The target is elongation factor P, with this sequence: MISAGEFRNGVTFEQDGQVLQVVEFQHVKPGKGAAFVRTKTKNVITGSVVETSYNPTAKFPQAFIERKEVTYSYEDGGLYHFMDVETYDDIPVSASDVPENFKFCKENDTCKLLSYKGKVFSVEIPNFVELEITATEPGIKGNTATNTLKPATVETGAEIRVPLFINEGDKVRIDTRTGEYMERVN

The starting design is a 69-residue minibinder: RKSLKELIRIARKLINFIKRIARVYRRKIRKAKGKGGDPKYYEKQFRRMMRKAMKYLEILLKKIKEALQ

Predicted complex (target, then binder):
Amino acid sequence: MISAGEFRNGVTFEQDGQVLQVVEFQHVKPGKGAAFVRTKTKNVITGSVVETSYNPTAKFPQAFIERKEVTYSYEDGGLYHFMDVETYDDIPVSASDVPENFKFCKENDTCKLLSYKGKVFSVEIPNFVELEITATEPGIKGNTATNTLKPATVETGAEIRVPLFINEGDKVRIDTRTGEYMERVN
Amino acid sequence: RKSLKELIRIARKLINFIKRIARVYRRKIRKAKGKGGDPKYYEKQFRRMMRKAMKYLEILLKKIKEALQ
């Protein structure tokens, strides 16, 4: 069971015979009246997105989600192709079912397809990945501005923000859940 | 352990995979060159995938040969 007060983006739960995924949430505490969680949920079967406010103490069953280990093969024509690591079956997934953080996944990397009752609705990538910086602007050389960040592009084409001492060609570890730079590798 | 029939089926799927990545990556590399982009990323990923696929195919063909003895 999960309460609405525990909602985070990506959480899946059952309500009224549907499987809903939290895509956006906001805790609201009015000056008067009860607190509530303003939530946008996606029905994973129909694709419908609706906004609903929940009592933070309201509880729901978590969804029964199947996870299948696959490797990412390629994108072609708006479909992302994966290969089952056990059977070598090709599994095409629509771009609309691939999360934004998939932009950090390289071809031939291992990930998991998430399905409910046989329908793939998302892809889960590792929490941390290592990617090469392919473009960033020169920064201040002094290394005393560790809190200052600049934009950088990684080898998959994704954009992140990095400390000023990071240069093109550097390999960096990224938290794929937040899109944040963690550390330089090597 | 996998049966001979299943080993042959997996080998066929792997051969089909090899054909698909050869076609798709040739196109991606051509597009990268035509737009002034850098085809090296796709060339690297293609070589990685092809090496891994060919290695697995060799293992499967060896197992198939042993099962026929």

Its two helices lie across strands and loops of the target. On helix 1, Ile10, Lys13 and Leu14 meet target Tyr88, Phe17 meets Met83, and Ile21, Val24 and Tyr25 gather around Tyr74. Binder Lys13, Arg20, Arg27 and Lys28 form salt bridges with target Asp89, Asp90, Asp76 and Glu75, respectively. On helix 2, Tyr41, Gln45 and Met49 contact target Glu107, while Tyr56 reaches Tyr88.

All structures and outcomes here are computed predictions, not laboratory measurements. Each step modifies the best design so far, called the template, and is compared with it.

## Step 1: Y25E and R48E

Grafting Y25E and R48E onto the template greatly loosens its predicted grip. Binder Tyr25 originally rests against target Tyr74 and hydrogen-bonds to the Ser73 backbone, while Arg48 sits near the like-charged target Lys106. The variant cannot be placed reliably. Trading a ring for a carboxylate near an acidic surface may be costly, but neither replacement is isolated.

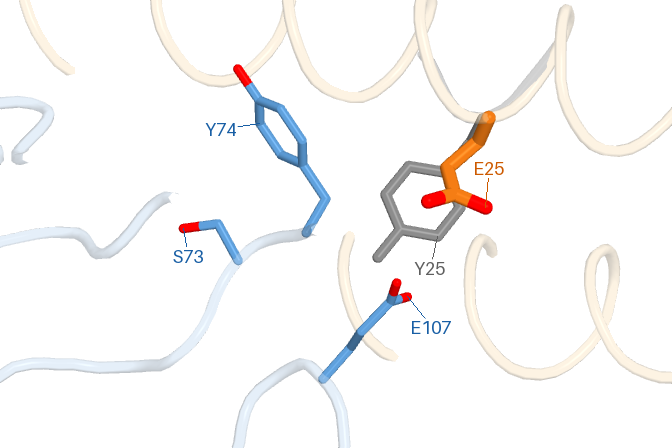
Y25E beside target Ser73, Tyr74 and Glu107, with the old side chain gray, the new one orange and target residues blue. Throughout, dashed lines are the polar contacts of just the one model drawn; the discussion ignores those that don't recur across predictions.

## Step 2: Y41K

Y41K appears highly detrimental to predicted binding. Binder Tyr41 lies against target Glu107 and Glu155 and hydrogen-bonds to Glu107, whereas lysine makes no lasting contact. Although its charge complements these glutamates, a flexible chain probably cannot substitute for the broad ring and its hydroxyl.

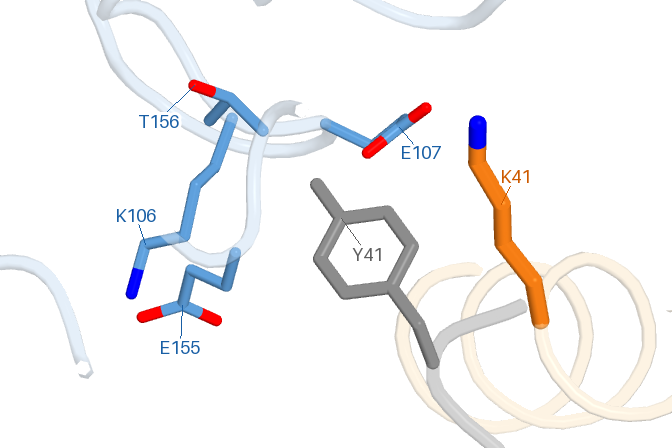
Y41K near target Lys106, Glu107, Glu155 and Thr156.

## Step 3: F17W and R27W

With F17W and R27W, the modelled association seems to hold, and the template is retained. Binder Trp17 keeps the contact with target Met83 and adds a hydrogen bond to Ser73. Trp27 gives up the salt bridge to target Asp76 and finds no stable partner. The effects may cancel, or both may be small.

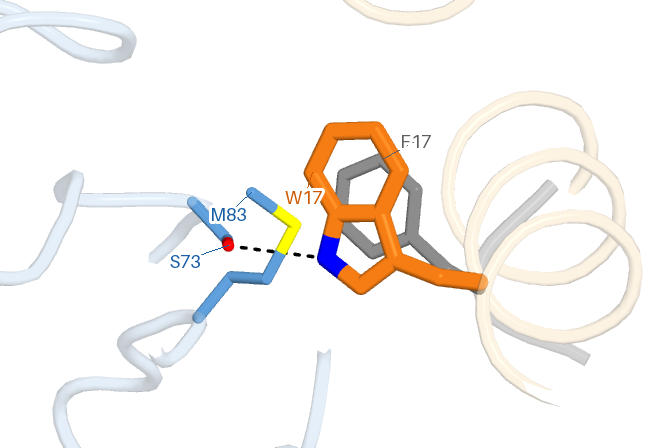
F17W with target Ser73 and Met83.

## Step 4: V24Y and Y41K

Adding V24Y and Y41K sharply weakens the predicted grip. Binder Tyr24 touches target Asp76 as well as Tyr74, but neighboring Tyr25 loses its hold on Ser73 and Tyr74, and Lys41 is again disengaged. Y41K alone could explain the decline, leaving the effect of V24Y uncertain.

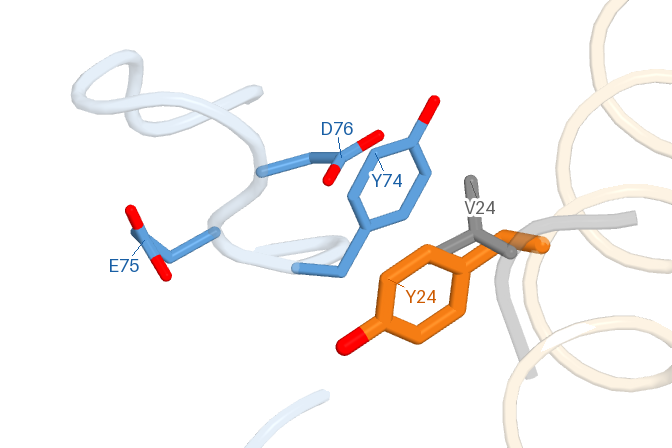
V24Y beside target Tyr74, Glu75 and Asp76.

## Step 5: I10M

I10M appears beneficial to predicted binding and enters the template. Like isoleucine, methionine at this helix 1 position contacts target Tyr88, and binder Leu60 now reaches that ring too. The longer, unbranched side chain may let the hydrophobic cluster settle more closely around it.

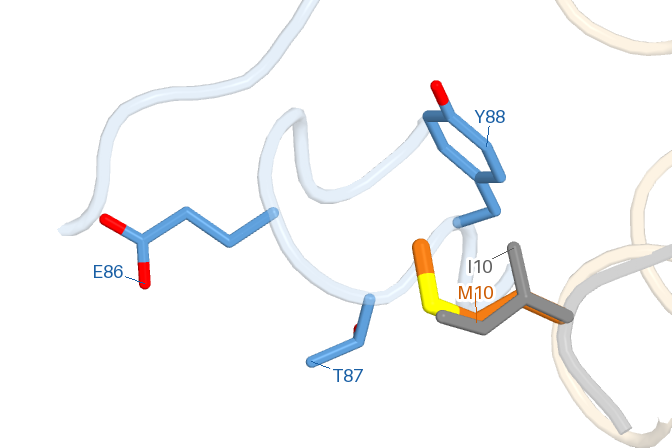
I10M near target Glu86, Thr87 and Tyr88.

## Step 6: Y56L

With Y56L, the computed association is about the same, so Tyr56 stays. Either residue on helix 2 leans against target Tyr88, suggesting that hydrophobic surface suffices here without an aromatic ring.

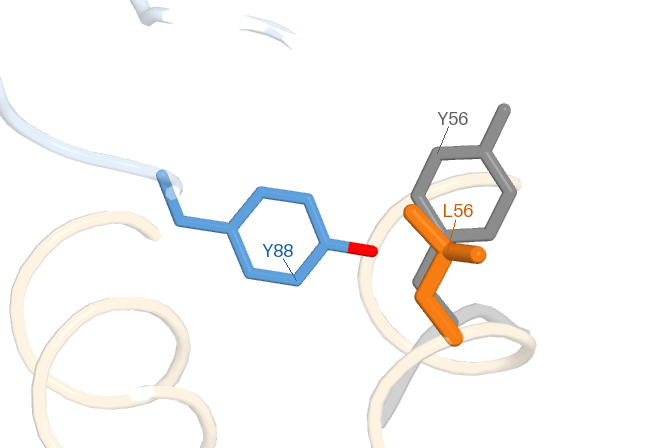
Y56L beside target Tyr88.

## Step 7: K2L

Introducing K2L leaves the predicted grip essentially unchanged, and it is not adopted. Binder Lys2, in the N-terminal loop, only grazes target Glu86, and leucine makes no persistent contact. The position seems peripheral.

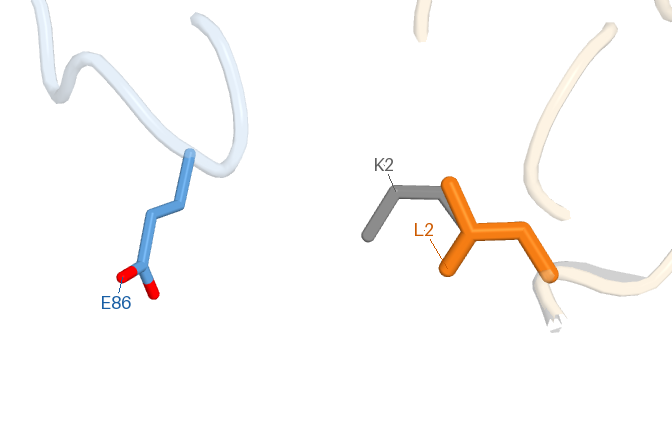
K2L near target Glu86.

## Step 8: Y41K and K52T

Together, Y41K and K52T appear detrimental to predicted binding. Binder Lys52 only brushes target Thr71 and Asn108, whereas Thr52 nestles against Asn108 and hydrogen-bonds to it. That gain apparently does not offset losing the Tyr41 contacts with target Glu107 and Glu155.

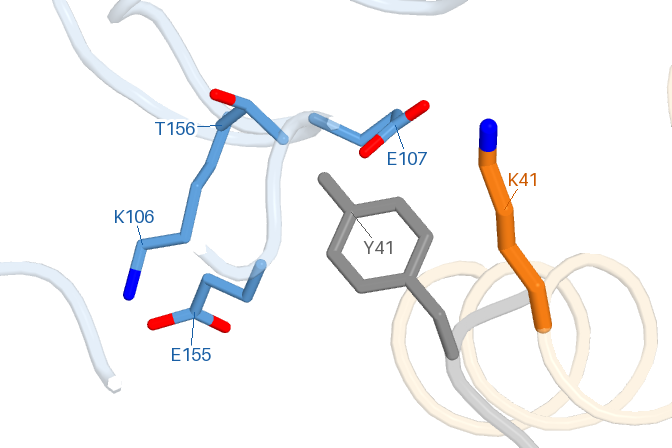
Y41K with target Lys106, Glu107, Glu155 and Thr156.

## Step 9: K13N and Y25F

With K13N and Y25F, the modelled association improves, and both join the template. Binder Asn13 stays against target Tyr88 and exchanges lysine's salt bridge for hydrogen bonds to Asp89 and the Thr87 backbone, while binder Arg9 takes over the charge pairing with Asp89. Phe25 lacks the hydroxyl that bonded to target Ser73, but keeps Tyr74 and also touches Glu107.

Binder Met10 and Leu14 gain contacts with target Thr87 and Met83, respectively. Helix 1 may be seating more closely, though the benefit cannot be assigned to either replacement alone.

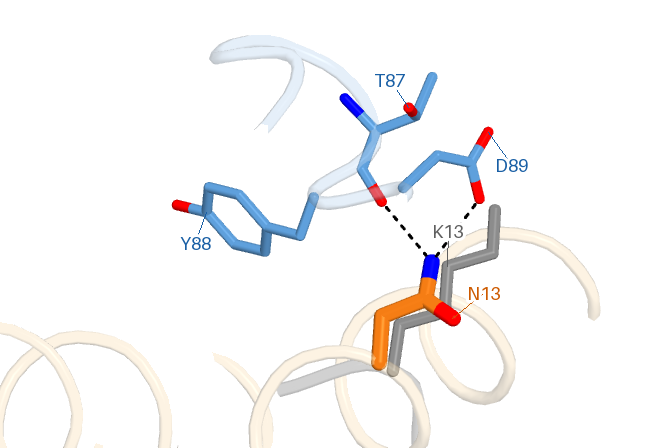
K13N beside target Thr87, Tyr88 and Asp89.

## Step 10: N13V and K28L

Grafting on N13V and K28L greatly loosens the predicted grip. The binder changes pose, with Val13 now at target Glu107 and Leu28 at Tyr88. Neither side chain can reproduce the former polar bonds, from Asn13 to target Thr87 and Asp89 and from Lys28 to Glu75. Those bonds may help fix the orientation of helix 1.

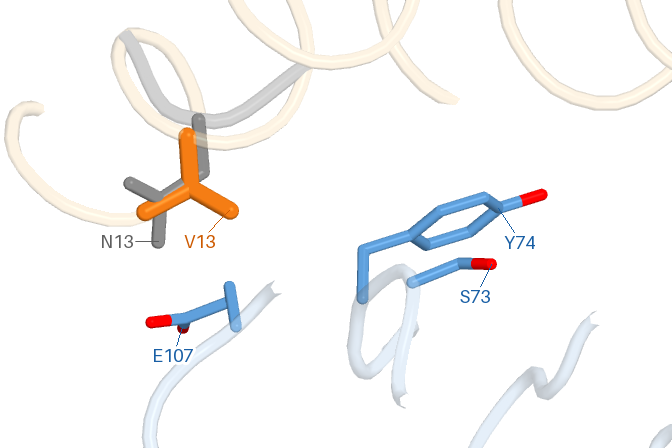
N13V with target Ser73, Tyr74 and Glu107, the old binder superimposed on the new pose.

## Step 11: L60I

L60I appears inconsequential for predicted binding and is set aside. Leucine on helix 2 rests against target Tyr88, which isoleucine hardly reaches, and binder Leu14 loses its contact with Met83. These contacts seem to contribute little.

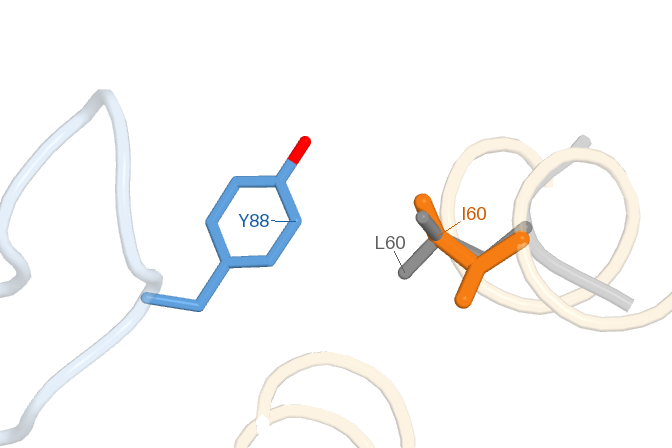
L60I near target Tyr88.

## Step 12: R27N

With R27N, the computed association seems to hold, and the template stays as it is. The shorter, neutral asparagine loses the salt bridge to target Asp76 and forms no steady contact. This agrees with step 3 in suggesting that the bridge is dispensable.

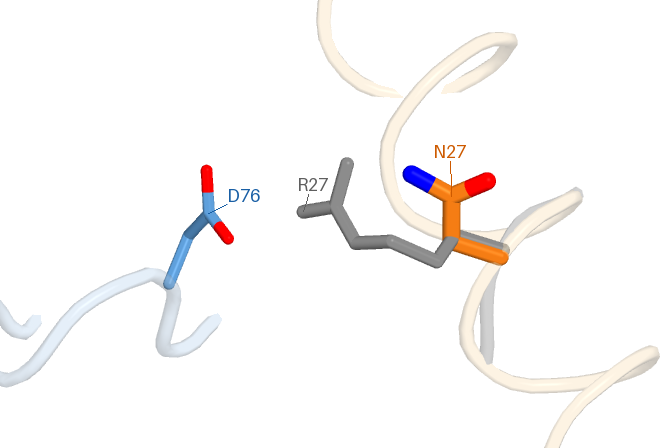
R27N near target Asp76.

## Step 13: V24L

Placing V24L in the template weakens its predicted grip. Valine and leucine both touch target Tyr74 and Asp76, so the contacts do not explain the decline. The space may simply suit the smaller side chain.

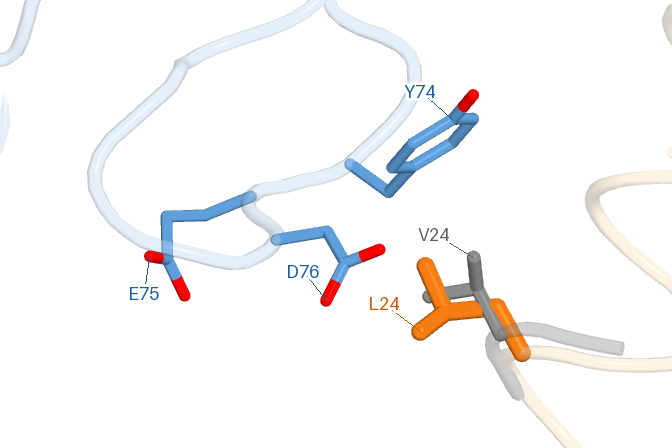
V24L beside target Tyr74, Glu75 and Asp76.

## Step 14: V24L and L60Y

V24L combined with L60Y appears severely detrimental to predicted binding. In the template, Val24 meets target Tyr74 and Asp76, and Leu60 meets Tyr88, but the variant has no dependable placement. The decline exceeds that of V24L alone, suggesting that a bulky ring at position 60 adds strain, at least in this combination.

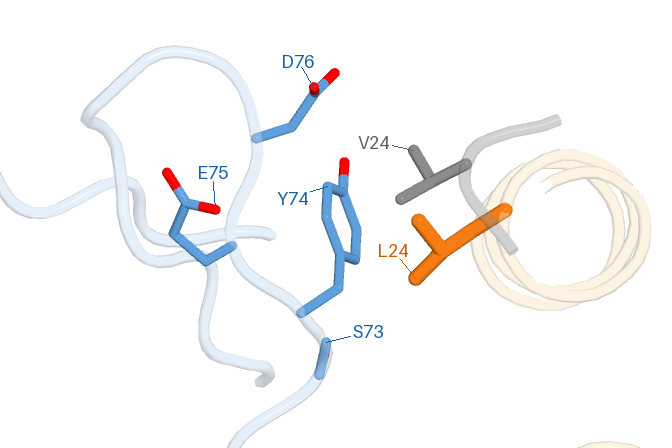
V24L with target Ser73, Tyr74, Glu75 and Asp76.

## Step 15: L14F and R20K

With L14F and R20K, the modelled association deteriorates greatly. Binder Phe14 keeps leucine's partners, target Met83 and Tyr88. Lys20 still touches target Tyr74, but loses arginine's hydrogen bond to it and the salt bridge to Asp90, and several polar contacts from helix 2 also disappear. Arginine's branched guanidinium may be needed to span both partners, although crowding by Phe14 cannot be excluded.

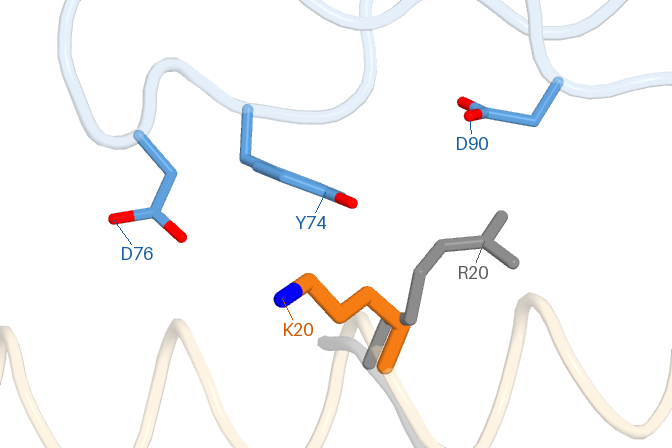
R20K near target Tyr74, Asp76 and Asp90.

## Step 16: K28R and L60K

Grafting on K28R and L60K loosens the predicted grip. Binder Arg28 keeps the hydrogen bond to the target Glu75 backbone but shifts its salt bridge from Glu75 to Glu107. Lys60 still touches target Tyr88, and binder Lys44 loses its bridge to Glu155. Either the redirected arginine or the new charge in the hydrophobic cluster could be responsible.

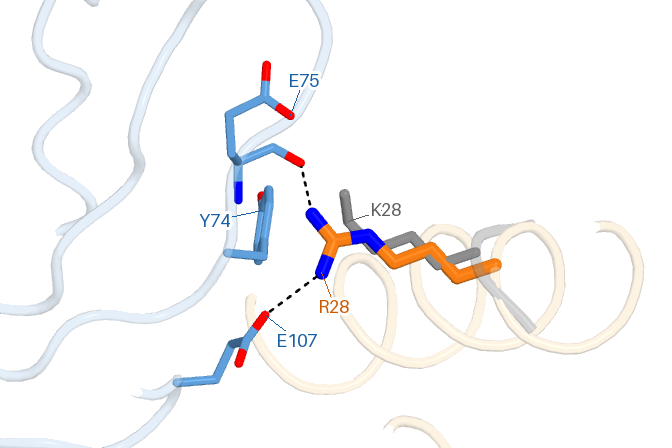
K28R with target Tyr74, Glu75 and Glu107.

## Step 17: Y56L

On the current template, Y56L again appears inconsequential for predicted binding and is not kept. Leucine preserves the contact with target Tyr88, supporting the view that this position tolerates either side chain.

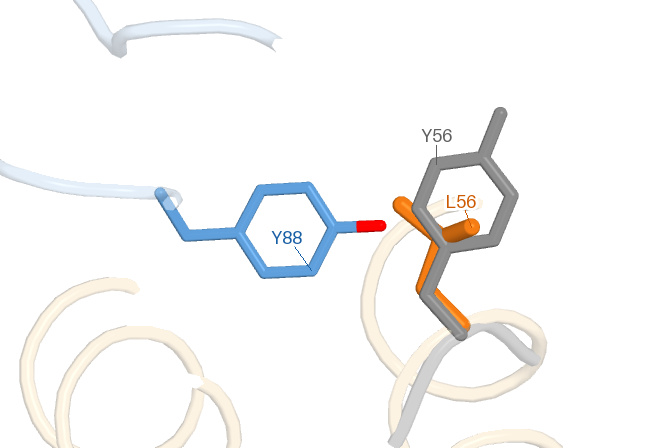
Y56L against target Tyr88.

## The resulting design

The best design overall comes from step 9 and carries I10M, K13N and Y25F. It has a confidently modelled interface and is predicted to bind far better than the starting design.

Its sequence is: RKSLKELIRMARNLINFIKRIARVFRRKIRKAKGKGGDPKYYEKQFRRMMRKAMKYLEILLKKIKEALQ

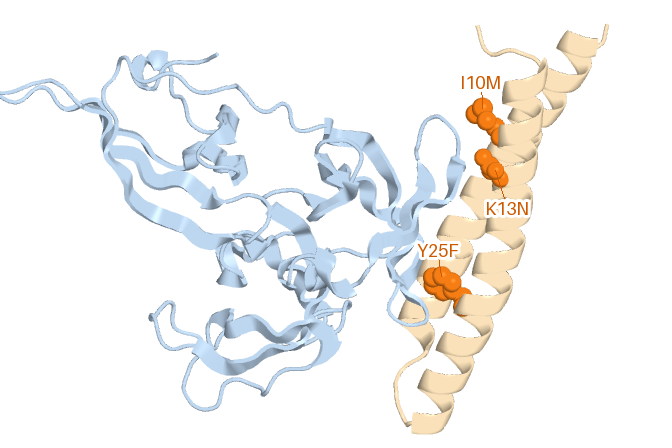
The whole final complex, with the target pale blue, the binder pale orange and side chains that differ from the start as orange spheres.

## What the predictions favor

The predictions favor hydrophobic cover for the target's Tyr88, Met83 and Tyr74. Binder Met10 and Leu14 serve Tyr88, alongside tyrosine or leucine at 56, and an aromatic residue at 17 meets Met83. Around Tyr74, the preferred design has Ile21, a compact Val24 and a ring at 25 that needs no hydroxyl.

Polar contacts border these patches. Binder Tyr41, against target Glu107 and Glu155, has the clearest support. Asn13 at target Thr87 and Asp89, Arg20 at Tyr74 and Asp90, and Lys28 at Glu75 also seem worth keeping, although they are only changed in paired replacements. Positions 2 and 27 look permissive.

The predictions argue against lysine at 41 and leucine at 24. Less certainly, they disfavor glutamates at 25 and 48, nonpolar residues at 13 and 28, and tyrosine or lysine at 60. Although the site is acidic, positive charge alone seems insufficient without a side chain that fits its surroundings.